# Side-chain swaps in an antibody Fv modelled against a Duganella DUF2249 protein

The target was a DUF2249 domain-containing protein from Duganella, possibly a single domain of it. The binder was an antibody Fv, comprising heavy-chain (HC) and light-chain (LC) variable domains, each numbered sequentially.

Target: MNSALAPGASSRLLDVGGLEPPEPMVRILEALDTLAPPERLRVLIDREPVPLYRILLRNGYQYHSAVTDEQRYQVTIWLADGA

Starting design: VH: QVQLPESGPRLVKPSETLSLTCSVSGESISILTYIWTWIRQHPGKGLEWIGNIFSPDFTDYSPSLKTRLTISIDTSKNQFYLRLNSATAADTAVYYCARGRLPFSSRPSGYTGMEVWGQGTTVTVSS VL: DIVMTQSPLSLPVTPGEPASISCRSSQSVLLGNTYNFLDWYLQKPGQSPQLLIYLASYRASGVPDRFSGSGSGTYFTLKISRVEAEDVGVYYCMQNLLVPDTFGQGTKVEIK

Co-folded model of the target and the binder:
Amino acid sequence: MNSALAPGASSRLLDVGGLEPPEPMVRILEALDTLAPPERLRVLIDREPVPLYRILLRNGYQYHSAVTDEQRYQVTIWLADGA
Amino acid sequence: QVQLPESGPRLVKPSETLSLTCSVSGESISILTYIWTWIRQHPGKGLEWIGNIFSPDFTDYSPSLKTRLTISIDTSKNQFYLRLNSATAADTAVYYCARGRLPFSSRPSGYTGMEVWGQGTTVTVSS
Amino acid sequence: DIVMTQSPLSLPVTPGEPASISCRSSQSVLLGNTYNFLDWYLQKPGQSPQLLIYLASYRASGVPDRFSGSGSGTYFTLKISRVEAEDVGVYYCMQNLLVPDTFGQGTKVEIK
Repeated sequence: MNSALAPGASSRLLDVGGLEPPEPMVRILEALDTLAPPERLRVLIDREPVPLYRILLRNGYQYHSAVTDEQRYQVTIWLADGA
Repeated sequence: QVQLPESGPRLVKPSETLSLTCSVSGESISILTYIWTWIRQHPGKGLEWIGNIFSPDFTDYSPSLKTRLTISIDTSKNQFYLRLNSATAADTAVYYCARGRLPFSSRPSGYTGMEVWGQGTTVTVSS
Repeated sequence: DIVMTQSPLSLPVTPGEPASISCRSSQSVLLGNTYNFLDWYLQKPGQSPQLLIYLASYRASGVPDRFSGSGSGTYFTLKISRVEAEDVGVYYCMQNLLVPDTFGQGTKVEIK
């Protein structure tokens, strides 16, 4: 499994749980505007954000999504090389 | 009722800039709520995607047009725009603007396709 | 680029008959093992395109239930259970997973 960086990698946590659409997307995209390697953005969100995955793919980001124990999703986002 | 009329010059000379405006009526443009798209259709041909915009910082462009293409949005005027530099006869087409929902919504299928289309405007680039 | 190939390109029909149009993509448009980013559009004569189906199988608002979409990955089908005269026009599939978004060549449906 190579879903996460080594321990100690720089990361920023953004919890958008409990927010009404479109606020989760607004906050995530604002955070992505300042994301630069080697930093990762860890997003906590209440529902699987499949539409976000499409946006990430089209804009040169990579991501890893995992379900948490509380039926939430953690999506870790970083910039892809060669974009 | 939402309408998306396209406007701009109907005749463009080769090497000049093709500039079109999509005026949104019946709703306010909201950044990051909708995806705003330009599509064109060459005479007797099918549909070709040009590009789209979610916000000033998030655009997608057709790679074949990218070096000449700018799509922009002005929420204060309730409009979004197409600018295609260095026009050639190959740019002659009917141009459509369209609106779809941005994929992030509370519904399981929050993404929708292009639900609303303009009537189209014919642009001729005479060689 | 993902190439979208439609079949047939011309489909003459009699009102009341079923109709079926296929769309094949050169690579998968399935994301997350769940969602296929594949739309169907109809362009009636002299009109702008209109959305029929999104995400392969969801009918757009106001689209009659005689239209249905199915398929996954690289092969998709639009079915019209009973064609009506108002259904004539050119049908396009489109993928919007990867840039550039790409349309199929179109299938012209007409009354024979």

The site was largely helical, spanning target P24–D33 and V50–N59, with neighbouring loops and strands. It combined hydrophobic residues such as M25, L29 and I55 with charged ones such as D33, R54 and R58.

All structures and changes in binding were computed, and none was checked by experiment. Each round applied a swap to the working design, the best obtained up to that point.

## Round 1: HC F104M

HC F104, in CDR-H3, packed against target P24, M25, I45 and P49. With methionine there, the predicted interaction kept about the strength of the working design, which was retained. The variant could not be placed confidently, so whether the flexible, hydrophobic chain filled the ring's space remained unknown.

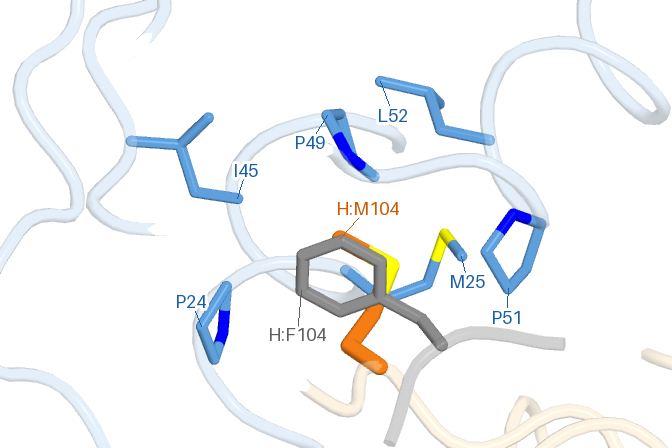
HC F104M, with the old side chain in gray, the new in orange, and target residues including P24, M25, I45 and P49 in blue. Throughout, dashed lines are the polar contacts of just the one model drawn; the text counts only contacts that most of the models share.

## Round 2: HC F58L

HC F58, in CDR-H2, lay against target L29 and N59. Introducing leucine decreased the predicted affinity, and the swap was dropped. No reliable pose emerged, but leucine may have been a poor substitute for the ring's broad, flat surface.

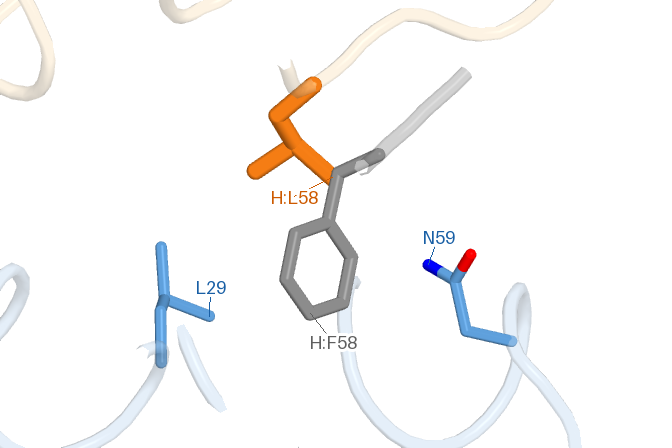
HC F58L beside target L29 and N59.

## Round 3: LC L31I

LC L31, in CDR-L1, rested on target Y53 and R54. The isoleucine variant had lower predicted affinity than the working design and was discarded. Its placement was uncertain. Since the two residues are isomers, the result suggested that shape mattered here beyond hydrophobicity.

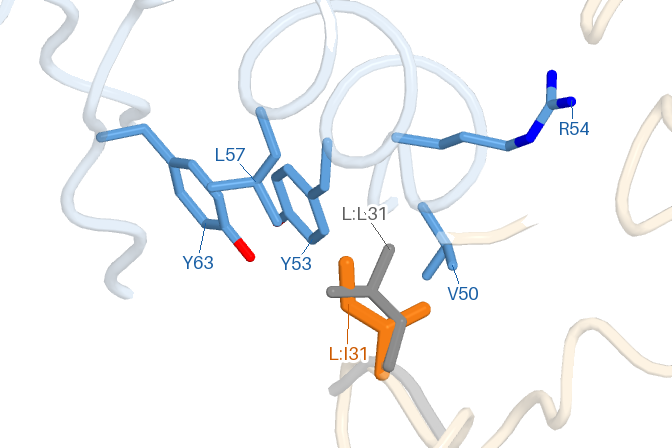
LC L31I with target V50, Y53, R54, L57 and Y63.

## Round 4: HC P108I

HC P108, in CDR-H3, made no persistent contact with the target. Predicted binding by the isoleucine variant resembled that of the working design, and proline stayed. Although the pose was unresolved, the loop appeared to tolerate losing this backbone constraint.

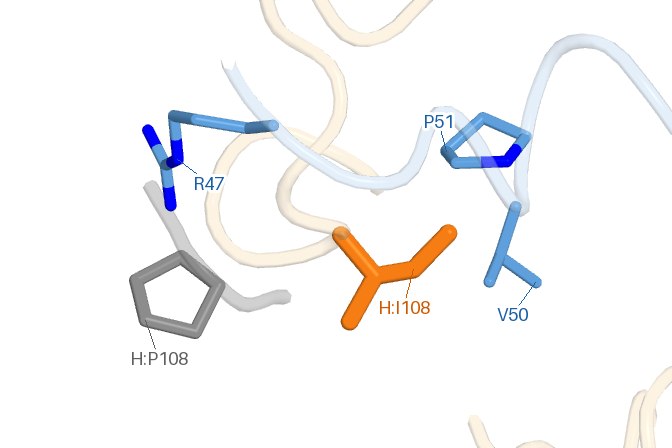
HC P108I, overlaid on the earlier pose, near target R47, V50 and P51.

## Round 5: LC N96Q

LC N96, in CDR-L3, hydrogen-bonded through its backbone to target R54 and R58. With glutamine, the modelled interaction remained about as strong, and the swap was not adopted. The backbone bonds survived, and the longer side chain added a hydrogen bond to R54. That bond may have barely repaid the cost of ordering the side chain and displacing water.

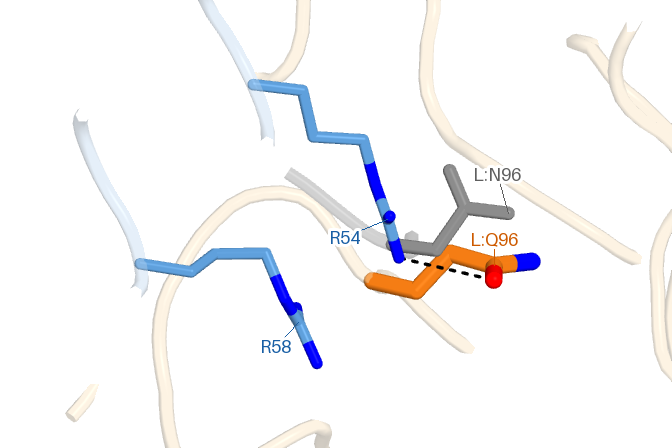
LC N96Q with target R54 and R58.

## Round 6: LC L98E

LC L98, in CDR-L3, only grazed target R58. Introducing glutamate left the predicted affinity essentially unchanged, so leucine remained. Glutamate likewise only brushed R58 and formed no salt bridge, suggesting that an opposite charge offered little unless positioned to pair.

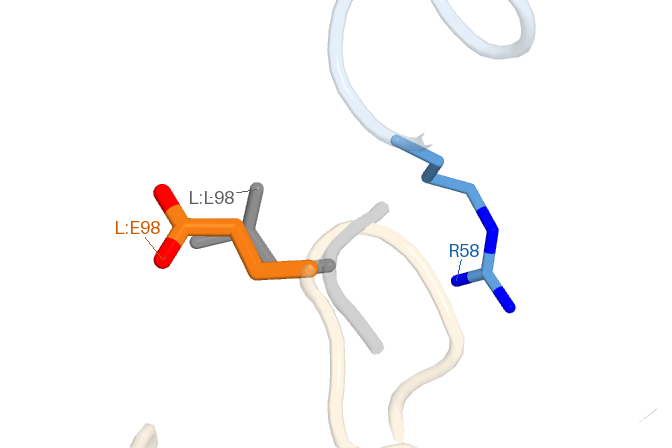
LC L98E near target R58.

## Round 7: LC L31N

Asparagine replaced LC L31, the leucine against target Y53 and R54. Predicted affinity was lower than for the working design, and the swap was rejected. The pose was again uncertain. Together with the isoleucine result, this implied that the position needed both leucine's shape and its nonpolar surface.

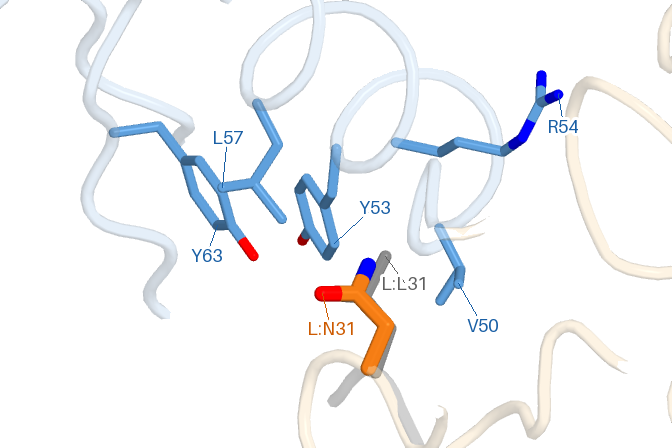
LC L31N, overlaid on the earlier pose, with target V50, Y53, R54, L57 and Y63.

## Round 8: LC D101W

LC D101, in CDR-L3, formed a salt bridge with target R58. Predicted binding by the tryptophan variant trailed that of the working design, so aspartate stayed. No dependable pose was obtained, but a neutral indole cannot form that salt bridge, and its bulk may also have crowded the arginine.

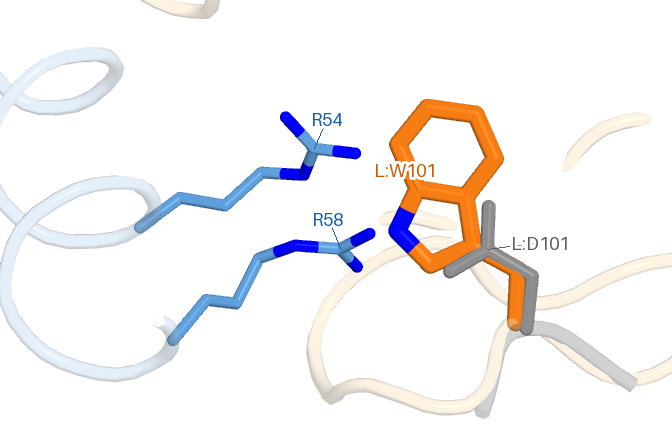
LC D101W, overlaid on the earlier pose, with target R54 and R58.

## Round 9: LC L97Y

LC L97, in CDR-L3, lightly touched target R54, L57 and R58. With tyrosine, the predicted interaction lost strength, and the swap was set aside. The variant had no trustworthy placement, and leucine's marginal contacts did not explain the loss. The larger ring may have disturbed the adjacent LC N96.

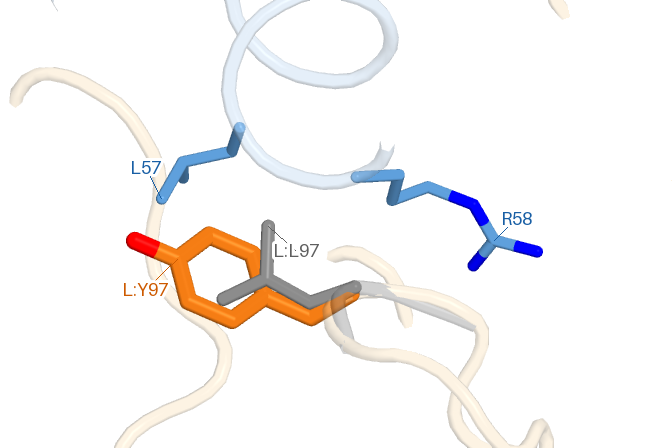
LC L97Y, overlaid on the earlier pose, near target L57 and R58.

## Round 10: HC T59S

HC T59, in CDR-H2, skimmed target N59. Introducing serine left the computed affinity about the same, and the starting sequence remained the working design. Serine kept the faint contact, while HC L32, HC L102 and LC F37 gained packing on target M25, P51 and V50, respectively. The threonine methyl group seemed dispensable.

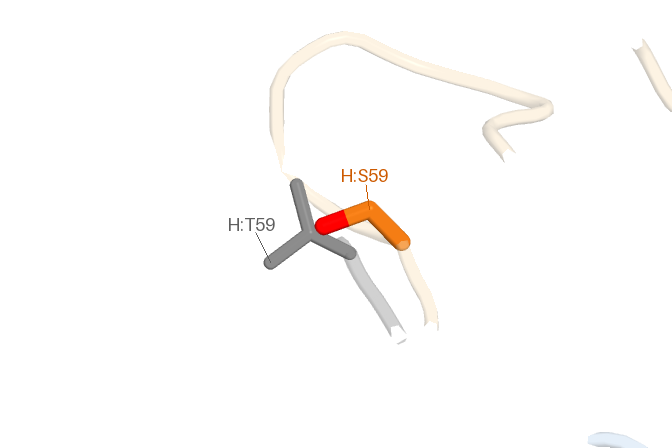
HC T59S, with no target residue close enough to be drawn.

## Round 11: HC P103I

HC P103, in CDR-H3, packed on target P51. The isoleucine variant had far higher predicted affinity and became the working design.

Isoleucine itself scarcely reached P51. Instead, HC F104 gained packing on that proline, and HC S109 and LC F37 on target V50, while HC L32 lost target L29. The benefit was therefore probably indirect: removing proline's backbone restriction may have let the loop settle more favorably around V50 and P51.

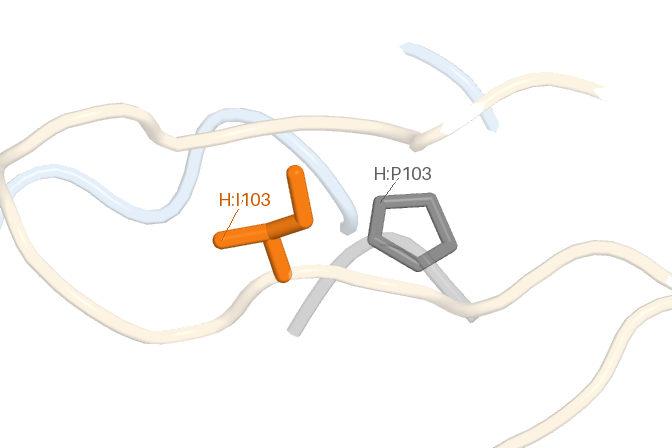
HC P103I, with the old binder overlaid on the new pose and no target residue close enough to be drawn.

## Round 12: HC F104Y

In the working design, HC F104 now packed on target M25 and P51. Predicted binding by the tyrosine variant surpassed that of this design, and the swap was carried forward alongside HC P103I.

Tyrosine packed against target P24, M25, I45, R47 and P49 and hydrogen-bonded to the R47 backbone. Elsewhere, HC L32 gained target E30, and HC F58 exchanged target I55 for target L32 and Y61. The hydroxyl probably anchored the ring in this largely hydrophobic patch, supplying a bond that phenylalanine and methionine side chains could not donate.

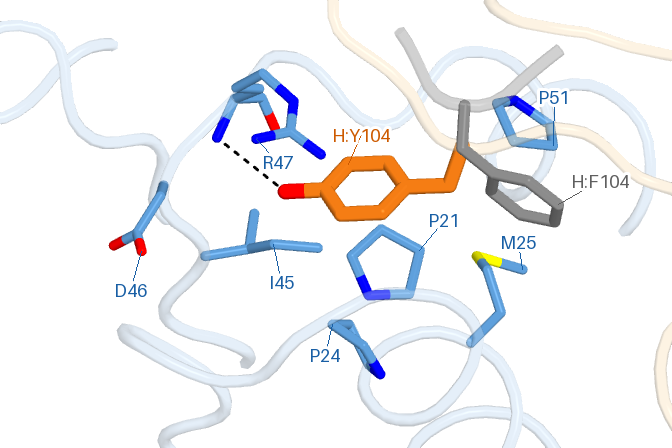
HC F104Y among target residues including P24, M25, I45, R47 and P51.

## Round 13: HC R101I

HC R101, in CDR-H3, had no lasting target contact. With isoleucine, the predicted interaction lost a great deal of strength, and arginine was kept. Isoleucine also stayed clear of the target, but HC L32 shifted from target E30 to L29, HC F58 lost target Y61, and HC L102 lost target P51. The arginine may have supported the loop's conformation from within the antibody.

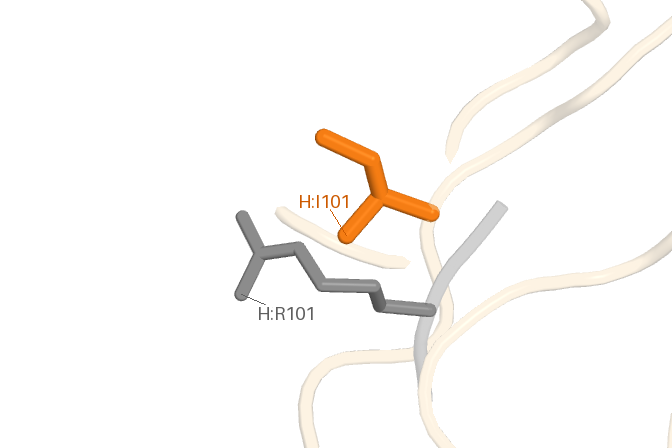
HC R101I, with no target residue close enough to be drawn.

## Round 14: HC F58Y

HC F58 by now lay against target L29, L32, N59 and Y61. Introducing tyrosine decreased the predicted affinity, and the swap was declined. Tyrosine hydrogen-bonded to target Y61 and the target L32 backbone and still packed on N59 and Y61, but no longer on L29 or L32. The polar bonds apparently did not offset the lost packing. As leucine had also fared worse, the position seemed to suit a purely nonpolar ring.

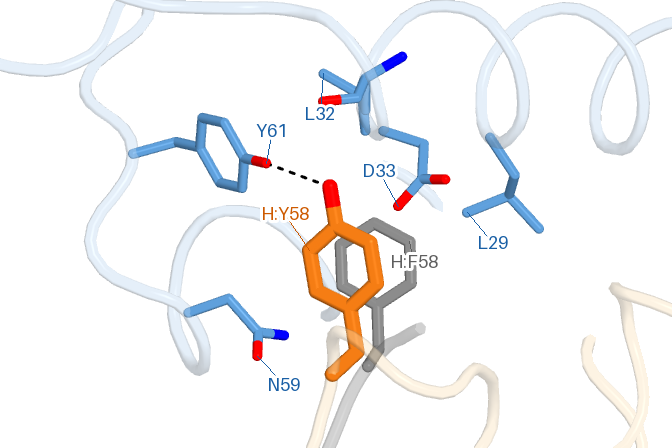
HC F58Y with target L29, L32, D33, N59 and Y61.

## Round 15: HC T112E

HC T112, in CDR-H3, did not consistently touch the target. The glutamate variant had far lower predicted affinity and was discarded. Glutamate made no stable contact either. HC F58 lost target L32 and N59, HC L32 moved from target E30 to L29, and HC Y104 gained target P51. A longer, charged side chain may have unsettled the loop and changed how the Fv sat.

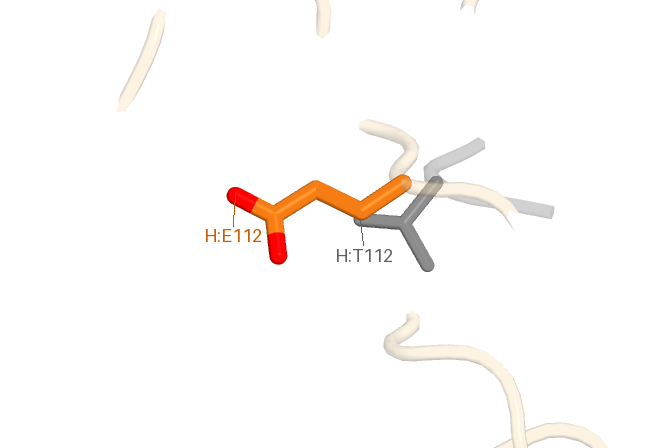
HC T112E, with the old binder overlaid on the new pose and no target residue close enough to be drawn.

## Round 16: HC L102P

HC L102, in CDR-H3, packed on target P51 and I55. Predicted binding by the proline variant fell far behind that of the working design, and leucine was retained.

Proline held neither contact, and HC Y104 lost its bond to the target R47 backbone. HC L32 and HC F58 also lost target E30 and Y61, respectively, although HC I103 gained target M25 and HC Y111 gained target P51. The swap probably both removed a hydrophobic anchor and distorted the loop.

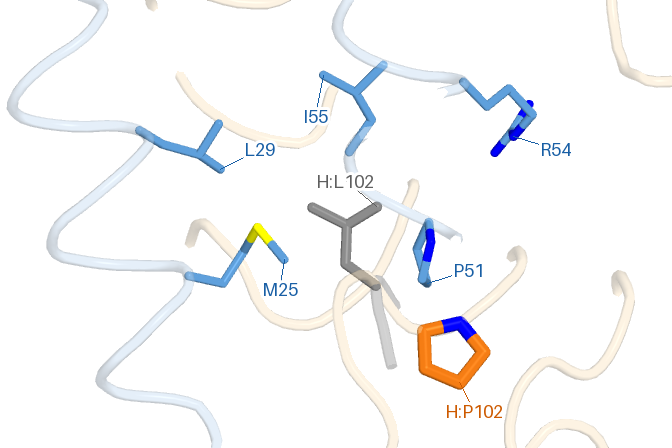
HC L102P with target M25, L29, P51, R54 and I55.

## Round 17: HC D57G

HC D57, in CDR-H2, sat close to the like-charged target D33. With glycine, the predicted interaction kept roughly the same strength, and the swap was not adopted. Glycine removed the charge and made only slight contact with D33. Either the repulsion was mild, or added flexibility cancelled the relief.

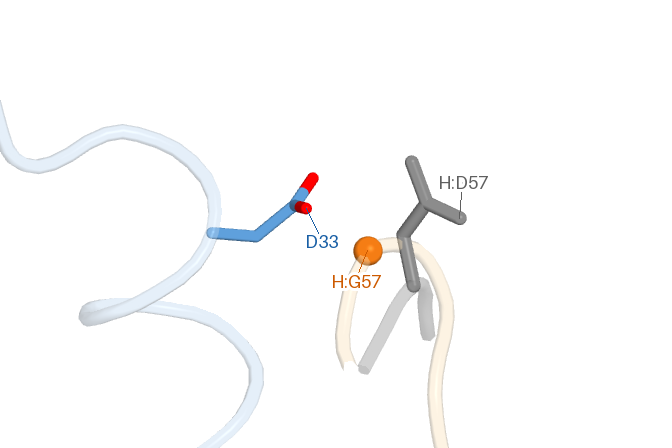
HC D57G near target D33.

## The resulting design

The best design overall carried HC P103I and HC F104Y. It was predicted to bind far better than the start, with moderate confidence in the modelled interface.

Final design: VH: QVQLPESGPRLVKPSETLSLTCSVSGESISILTYIWTWIRQHPGKGLEWIGNIFSPDFTDYSPSLKTRLTISIDTSKNQFYLRLNSATAADTAVYYCARGRLIYSSRPSGYTGMEVWGQGTTVTVSS VL: DIVMTQSPLSLPVTPGEPASISCRSSQSVLLGNTYNFLDWYLQKPGQSPQLLIYLASYRASGVPDRFSGSGSGTYFTLKISRVEAEDVGVYYCMQNLLVPDTFGQGTKVEIK

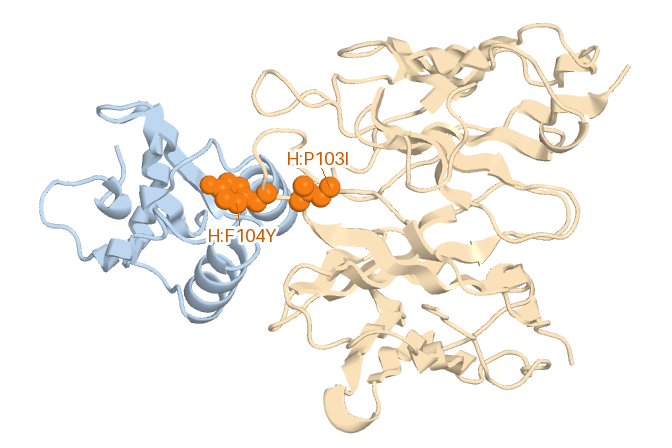
The final complex, with the target in pale blue, the binder in pale orange, and side chains differing from the start as orange spheres.

## What the target wanted from a binder

The predictions favored hydrophobic side chains of specific shape: phenylalanine at HC 58 against target L29, L32, N59 and Y61; leucine at HC 102 over target P51 and I55; and leucine at LC 31 against target V50, Y53, R54 and L57. At HC 104, they favored tyrosine, packed among target P24, M25, I45 and P49 and bonded to the R47 backbone.

Target R58 was the polar centre of the modelled interface, forming salt bridges with HC D60 and LC D101 and hydrogen bonds with HC N52 and the LC N96 backbone. The predictions supported keeping the acid at LC 101, whereas another at LC 98 added nothing evident.

Within CDR-H3, they favored isoleucine over proline at HC 103 and the retention of HC R101 and HC T112, although these residues made little or no target contact. They argued against proline at HC 102, bulky aromatics at LC 97 or LC 101, and trading the nonpolar packing of HC F58 for hydrogen bonds.